# Mutating a nanobody against ribosomal protein uL30

The target is large ribosomal subunit protein uL30 from Staphylothermus marinus.

Target sequence: MPDLYAIIRIRGRLDVPPDVDYTLKLLRLHKKFHMVIYPSNQPGLKGMLQKAKDWITWGEINYETLVELLRKRGRTLGNKPLTDEFVDKYLSKYGIYGGIQGLAKALLEGKIKLHKLEVIKPVFRLHPPRGGFKRSTKRPFNDGGELGYRGKSINELIKRML

Starting nanobody, numbered sequentially rather than by an antibody scheme: QVQLVESGGGLVQPGGSLRLSCVASGFSFSTAEHVWMGWFRQAPGKEREGLSRILLEDPELTSYSDSVKGRFTISRDNAKNTVYLQMNSLKPEDTAVYYCARKDTIIRDDSLFDYWGQGTQVTVSS

Modelled complex:
């Protein structure tokens, strides 16, 4: 069962090389503080993450964080807050029960992919992190910065951006 | 059986407007569950392009391609079993055959549209 990656764009449009800009568009990361979710084994994702690594951060989202994300930032295609009732209405025929909690479980289990659900917006618009970034946004996470792979530390960052 | 018939195409000058209609038969919009109607187009020598789609049971659930967002509007009328595409600020690059299509699933996959109209020609030319 593959991990579920949360991928957040943390640098803006200034001085973005054309090939990086194209990769960010493929990821649906058009603006700073947008976030997407893909299974870690999504075809081509590993290459896209490496190409865009100096503009994004990513890691494995857990159940608790995913539920909170969906409740606070989840949007229908009609741009209304996601609700348990909406999820049950449209997703129960795909074996997803229990509203937003059930959706989060199904996403983590790989039963369904968020970007494949037409009724839910595939991109989350996050708030800038409360307290700001504590380290450089121009260095990798493993070298005193905020960029690139951060593993399970993504969950703490997401919670500061809800 | 499900049939989709487009109309409203024609010749229009750049900057002009057209409204396409797609009349459906073989099912009722008012009782349809999880049915998406969409508009596509295909210009000569190009691949078919998805433009817009609407969920019949909740018409606030719409999406648009970047190429037409802000210029085109999809809507539907349950009483007339009809989906519309209002096209404003038309450009020569909008010249194409326009197709209406139906999909019976909420999965975002254009290959799952399996009922298609015959198409209507739109030509934008001075």
């Amino acid at each position: 069962m593959p991990d579920l990656y949360a991928i957040i764009r943390i640098r803006g449009r200034l001085d973005v090389p054309p090939d990086v800009d194209y990769t960010l568009k493929l990821l649906r990361l058009h603006k700073k503080f947008h976030m997407v979710i893909y299974p870690s084994n999504q075809p081509g994702l590993k290459g896209m993450l490496q190409k865009a690594k100096d503009w994004i951060t990513w890691g494995e989202i857990n159940y608790e964080t995913l539920v909170e994300l969906l409740r606070k930032r989840g949007r229908t295609l009609g741009n209304k807050p996601l609700t348990d009732e909406f999820v049950d209405k449209y997703l129960s025929k795909y074996g997803i029960y229990g509203g937003i909690q059930g959706l989060a479980k199904a996403l983590l289990e790989g039963k369904i992919k968020l970007h494949k659900l037409e009724v839910i917006k595939p991109v989350f618009r996050l708030h800038p992190p409360r307290g700001g970034f504590k380290r450089s946004t121009k260095r990798p996470f493993n070298d005193g910065g905020e960029l690139g792979y951060r593993g399970k530390s993504i969950n703490e960052l997401i919670k500061r951006m809800l | 059986q499900v049939q989709l018939v487009e109309s409203g195409g024609g010749l229009v000058q750049p900057g002009g407007s057209l409204r396409l209609s797609c009349v459906a038969s073989g099912f009722s919009f008012s009782t349809a569950e999880h049915v998406w109607m969409g508009w596509f187009r295909q210009a000569p020598g190009k691949e078919r392009e998805g433009l817009s789609r609407i969920l019949l049971e909740d018409p606030e659930l719409t999406s648009y391609s970047d190429s037409v967002k802000g210029r085109f509007t999809i809507s539907r009328d349950n009483a007339k079993n009809t989906v519309y595409l209002q096209m404003n600020s038309l450009k020569p690059e909008d010249t194409a055959v326009y197709y209406c299509a139906r999909k019976d699933t909420i999965i975002r996959d254009d290959s799952l549209f399996d009922y298609w109209g015959q198409g209507t020609q739109v030509t934008v030319s001075s």

Every structure described here, and every gain, loss or neutral result, is a computational estimate rather than a measurement.

## W36K, K103R and T105I

With W36K in CDR1 and K103R and T105I in CDR3, the nanobody ranks far lower than the starting design. Originally, W36 rests against target L77 and E118, K103 forms a salt bridge with E118, and T105 hydrogen-bonds to target Y94. The mutant cannot be placed reliably, and no single mutation can be blamed. The starting sequence remains the working design.

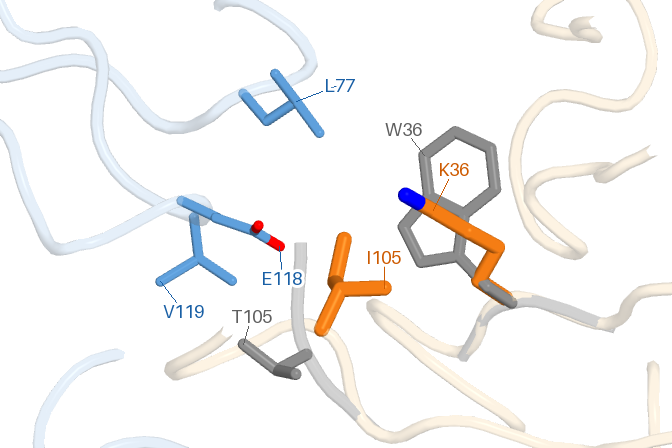
T105I and W36K near target L77, E118 and V119, with the old binder overlaid on the new pose (old side chains gray, new orange, target blue). The close-ups each come from a single predicted structure, whose polar contacts are dashed; the text follows the consensus of the predictions, so the two can differ.

## H34M

H34M leaves the ranking about the same and is not kept. In CDR1, methionine lies against target Y90 and K93, as histidine does. Elsewhere, binder I107 gains packing while T105 and I106 lose hydrogen bonds to target Y94, changes that may offset each other.

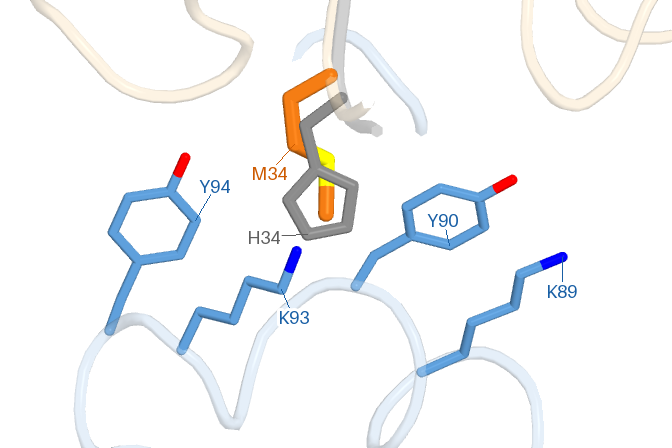
H34M beside target K89, Y90, K93 and Y94.

## W36N, E60V and I106M

The design carrying W36N, E60V and I106M ranks lower and is dropped. Position 36 loses its packing, and position 60 its salt bridge to target K80. Whereas I106 nestles among target Y90, L91, Y94 and V119, M106 meets target P17 and D54 in a different pose. Together, the mutations apparently remove too much support for the original arrangement.

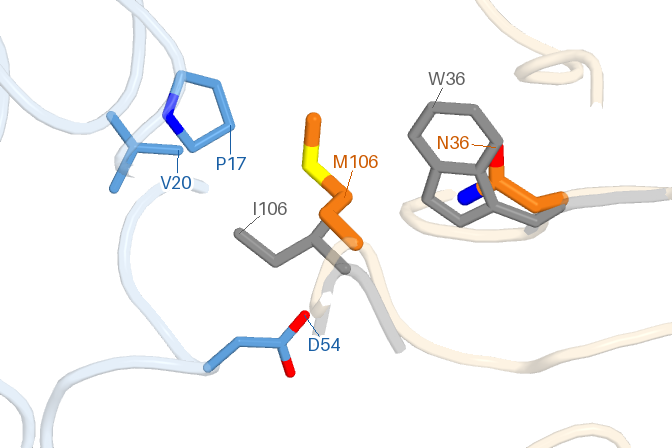
I106M and W36N with target P17, V20 and D54, the old binder overlaid on the new pose.

## E57I

On its own, E57I ranks far lower. The CDR2 glutamate leans on target Y90, but isoleucine yields no dependable pose, so E57 stays. Contact with an aromatic ring evidently does not guarantee that a hydrophobic replacement will suit.

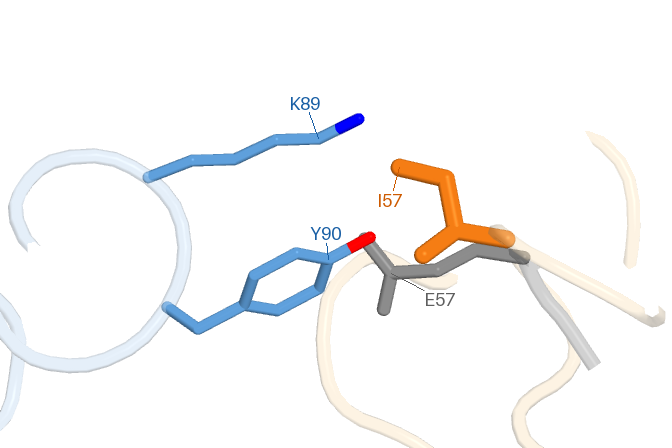
E57I near target K89 and Y90.

## W36V

W36V ranks slightly higher and becomes the working design. The smaller valine still touches target E118 but no longer reaches L77, while binder K103 gains packing against E118. Since other contacts also disappear, the interface offers no clear explanation for this small gain.

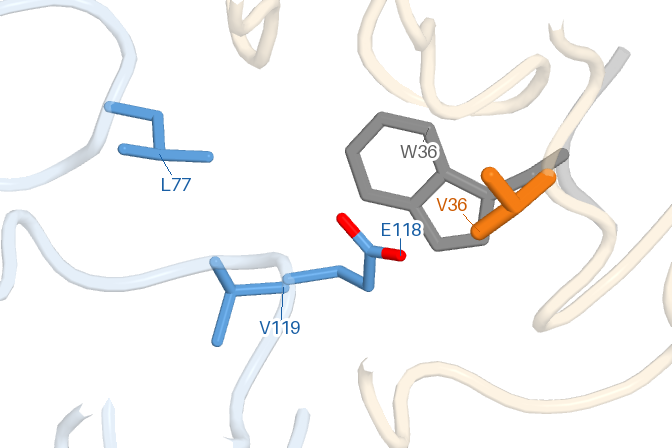
W36V with target L77, E118 and V119.

## D58N

The ranking is essentially unchanged by D58N. Aspartate in CDR2 only grazes target Y90, whereas the similarly sized, uncharged asparagine hydrogen-bonds to it. The added bond brings no evident benefit, and the working design keeps D58.

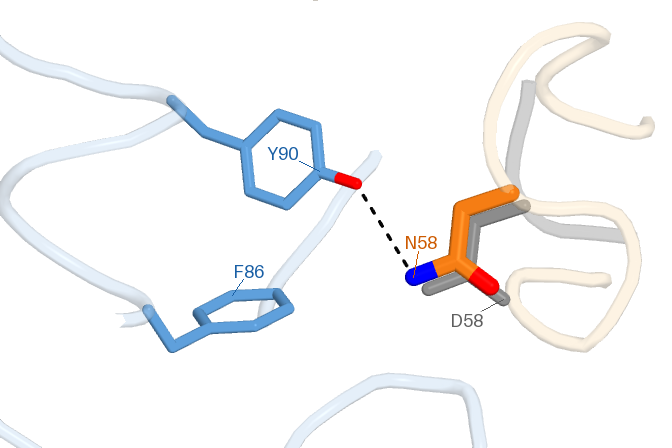
D58N near target F86 and Y90.

## H34W, T62V and K103R

Together, H34W, T62V and K103R rank lower and are discarded. W34 retains target Y90 and K93 but loses the packing and hydrogen bond that histidine makes with Y94 in the working design. R103 keeps the salt bridge to target E118 without lysine's packing, and binder R53 loses its own bridge there. Position 62 stays peripheral. Losses at either Y94 or E118 could contribute.

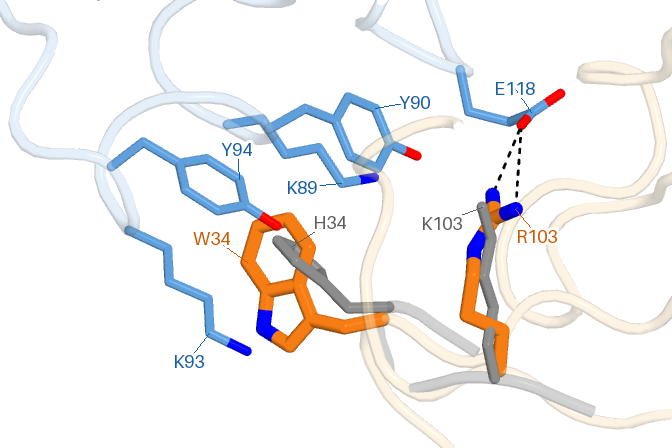
H34W and K103R with target K89, Y90, K93, Y94 and E118.

## E60D

E60D ranks level with the working design and is not adopted. The shorter aspartate preserves the salt bridge from CDR2 to target K80, suggesting that side-chain length matters little here.

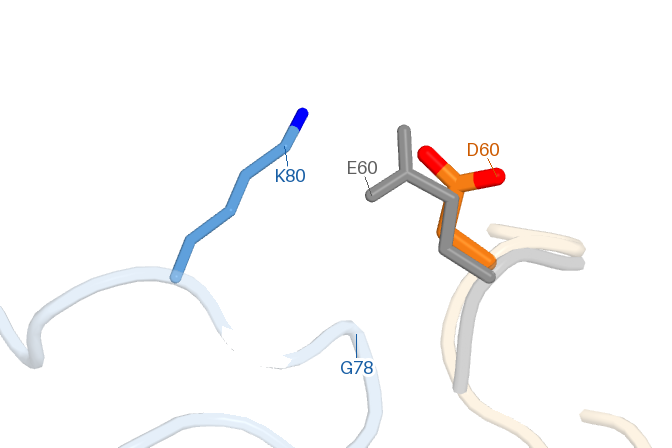
E60D beside target G78 and K80.

## D58I

D58I sends the design far lower in rank and is rejected. Although aspartate scarcely meets target Y90, its replacement leaves no reliable pose. Because asparagine is tolerated, the loop may need a small polar residue here more than a negative charge.

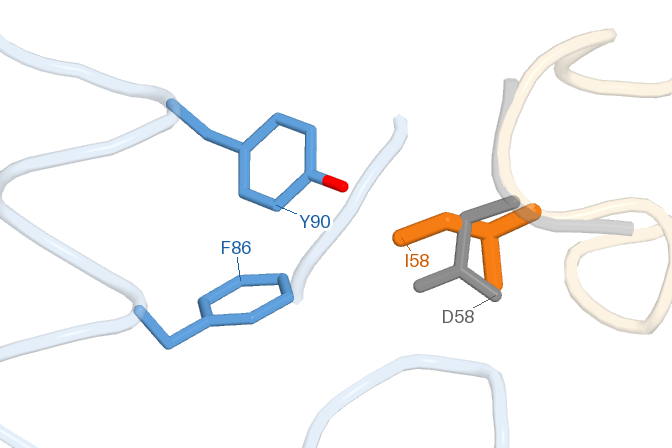
D58I near target F86 and Y90.

## L61F, T62Y and I106V

Combining L61F, T62Y and I106V gives a design that ranks lower, so none is retained. F61 keeps leucine's contacts with target L77, F86, Y90 and V119 and adds T76 and G78. Binder Y62 remains marginal, while the shorter V106 gives up target Y90 and gains packing on E118. Crowding at 61 or poorer filling at 106 is plausible, but the effects cannot be separated.

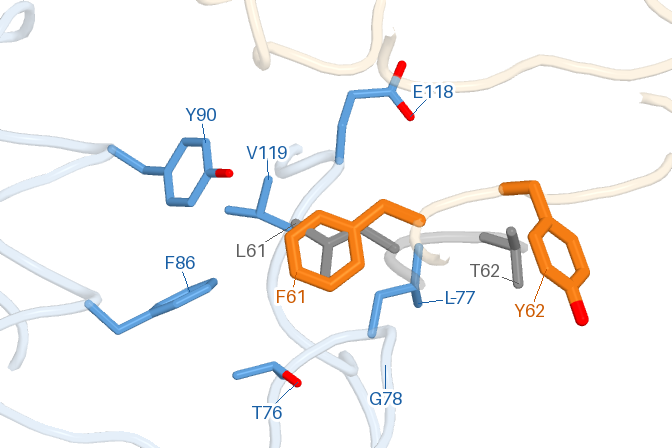
L61F and T62Y with target T76, L77, G78, F86, Y90 and V119.

## V36Y, R53Y and I107L

With V36Y, R53Y and I107L, the design ranks far lower and is set aside. Beforehand, binder V36 and R53 engage target E118, and binder I107 lies against target Y94. Afterward, no trustworthy pose emerges. Tyrosine cannot reproduce arginine's salt bridge, which is one possible cause.

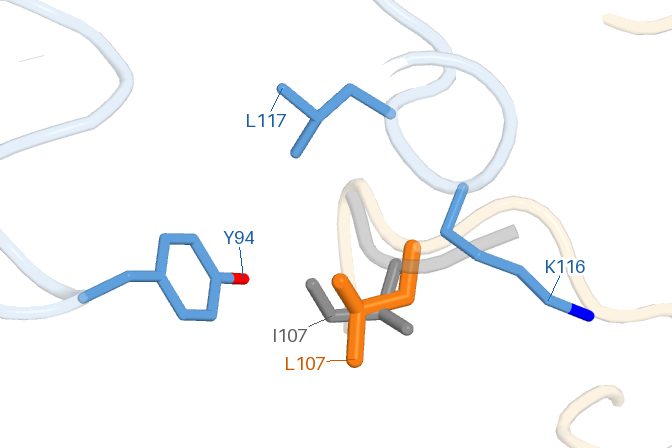
I107L near target Y94, K116 and L117.

## H34M, D58N and D114K

The combination of H34M, D58N and D114K ranks higher, and all three enter the working design. M34 holds target Y90 and K93 but lets go of Y94, N58 only brushes Y90, and CDR3 position 114 makes no lasting contact before or after. These contacts do not explain the gain. H34M and D58N were each neutral earlier, so the charge reversal at 114 or the combination may be responsible.

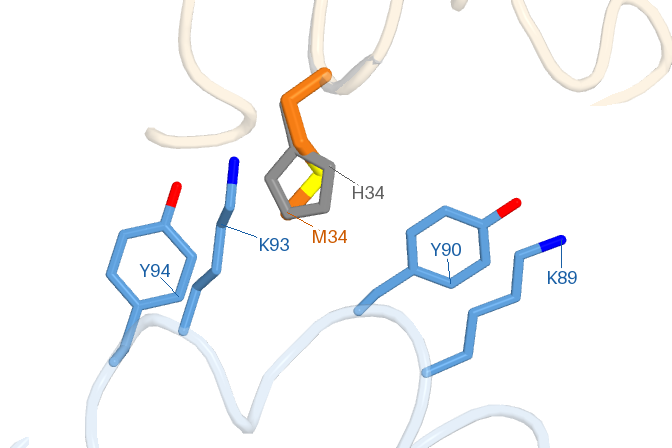
H34M with target K89, Y90, K93 and Y94.

## V36F

V36F ranks higher and is carried forward. Valine touches only target E118, whereas phenylalanine spans L77, E118 and V119. Binder S63 regains target L77, and binder R108 trades its salt bridge with target E118 for hydrogen bonds to the backbone of H115 and E118.

A phenyl ring seems well matched to this partly nonpolar surface. Size alone is an unlikely explanation, since the larger tryptophan ranks slightly below valine in the earlier background.

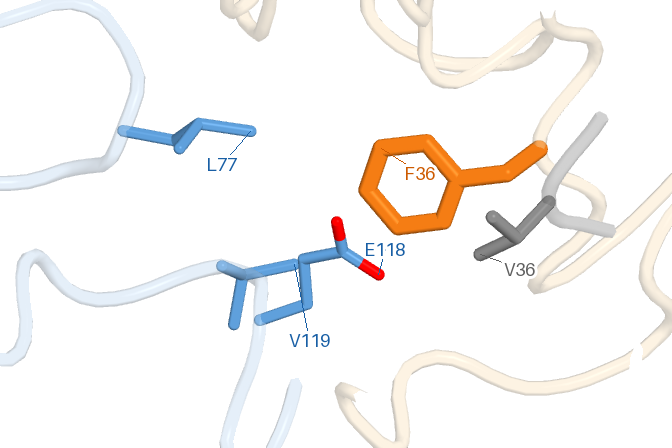
V36F against target L77, E118 and V119.

## M34G, E57D and K103R

A design with M34G, E57D and K103R ranks slightly lower and is not kept. Glycine surrenders methionine's packing on target Y90 and K93, and binder L61 also loses Y90. Unlike the now peripheral E57, D57 forms a salt bridge to target K89 and a hydrogen bond to Y90. R103 still pairs with target E118. The new polar contacts yield no net benefit.

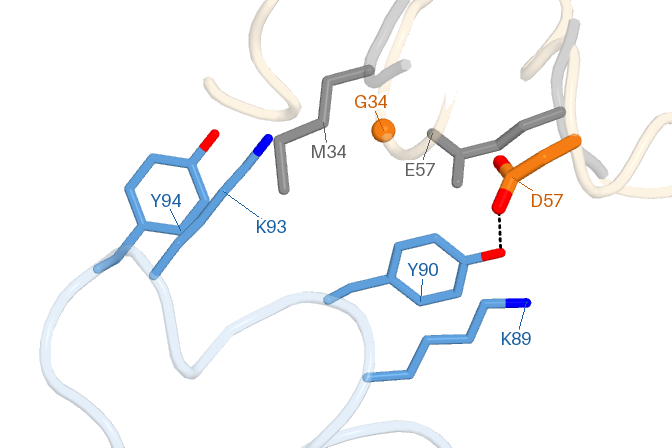
E57D and M34G near target K89, Y90, K93 and Y94.

## S111E

S111E makes no appreciable difference to the ranking. Neither serine nor glutamate at this CDR3 position has a persistent target contact, consistent with the neutral result. The working design keeps serine.

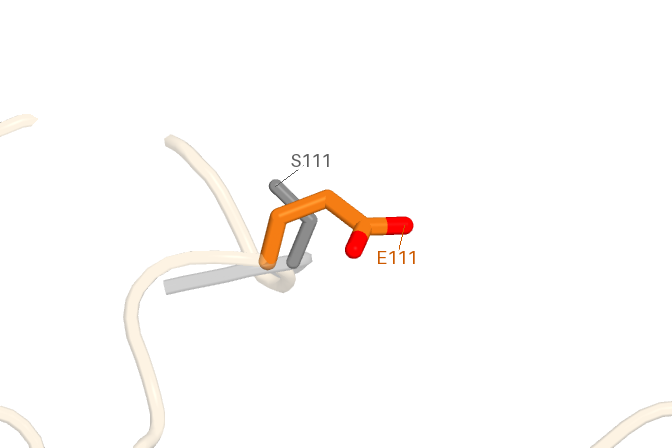
S111E, with no target residue near enough to show.

## M34E, E57M and L61H

Introducing M34E, E57M and L61H makes the design rank far lower, and all are discarded. E34 adds a salt bridge to target K93 as binder E33 loses its own, and M57 finds no steady partner. H61 hydrogen-bonds to target T76 but loses leucine's contacts with Y90 and V119. A polar ring may suit this hydrophobic patch poorly, although the earlier E57I result also casts suspicion on E57M.

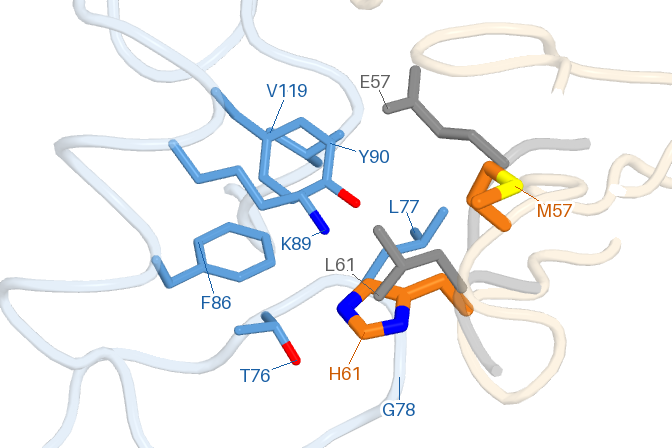
L61H and E57M with target T76, L77, F86, K89, Y90 and V119.

## M34G

Alone, M34G ranks about even with the working design, which keeps methionine. Packing against target Y90 and K93 falls away, while binder T105 gains a hydrogen bond to target Y94. The side chain appears dispensable, so the earlier slight decline probably involves E57D, K103R or their interplay with glycine.

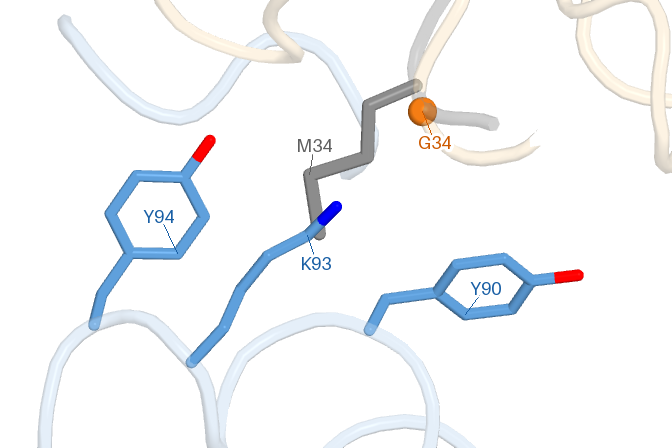
M34G beside target Y90, K93 and Y94.

## I106W

The I106W design ranks far lower and is rejected. Like isoleucine, tryptophan contacts target Y90, Y94 and V119 and keeps the main-chain hydrogen bond to E118, although binder M34 loses Y90. Such similar contacts do not account for so large a fall, but the bulky ring may fit the site poorly.

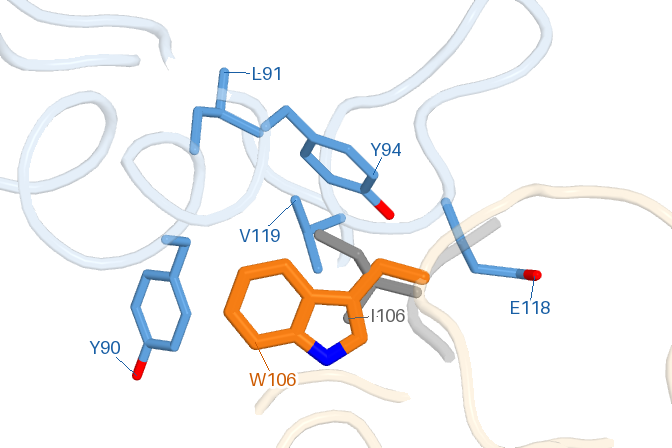
I106W among target Y90, L91, Y94, E118 and V119.

## E60D

In the current working design, E60D again leaves the rank about where it is and is not adopted. Glutamate now only skims target G78 and K80, and aspartate only G78, so there seems little interaction to lose.

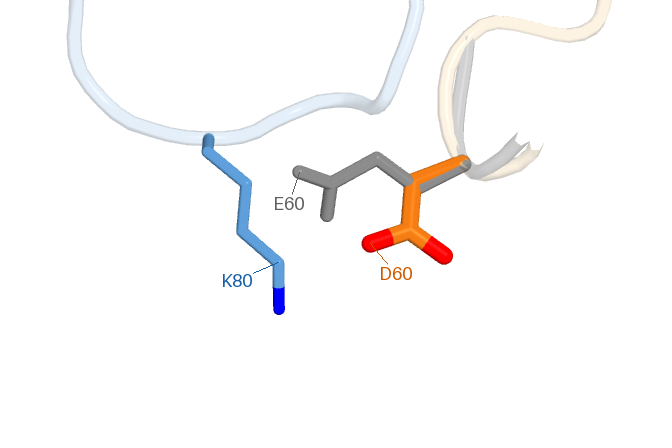
E60D near target K80.

## H34M, W36F, D58N and D114K together

The best design overall carries H34M, W36F, D58N and D114K. It ranks far higher than the start, and its interface is predicted with confidence.

Final sequence: QVQLVESGGGLVQPGGSLRLSCVASGFSFSTAEMVFMGWFRQAPGKEREGLSRILLENPELTSYSDSVKGRFTISRDNAKNTVYLQMNSLKPEDTAVYYCARKDTIIRDDSLFKYWGQGTQVTVSS

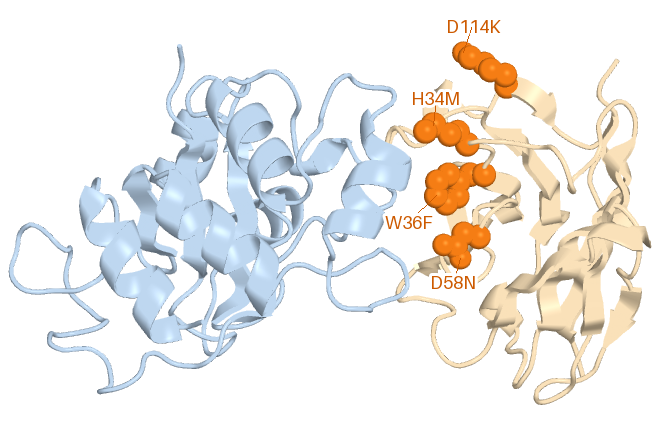
The final complex, with the target pale blue, the binder pale orange and side chains that differ from the start as orange spheres.

## What this target wants from a binder

The predictions favor well-fitted hydrophobic side chains against target L77, F86, Y90, Y94 and V119. Binder F36, L61 and I106 supply them, with L55 also resting on Y90. Single mutations support phenylalanine over valine at 36 and isoleucine over tryptophan at 106. The case for leucine at 61 comes only from combined mutations.

Beside this patch, the favored models pair target E118 with the positive binder residues R53 and K103. In CDR3, I106 and R108 hydrogen-bond to the target backbone in the stretch from H115 to I120. Binder M34, N58 and K114 are favored as a group, while positions 34, 60 and 111 tolerate the single mutations tried.

The predictions argue against isoleucine in place of the polar residues at binder positions 57 and 58, even though these hardly touch the target in the final model, and against tryptophan's bulk at 106. They also give no reason to pursue an extra hydrogen bond or salt bridge for its own sake, especially at the cost of central hydrophobic packing.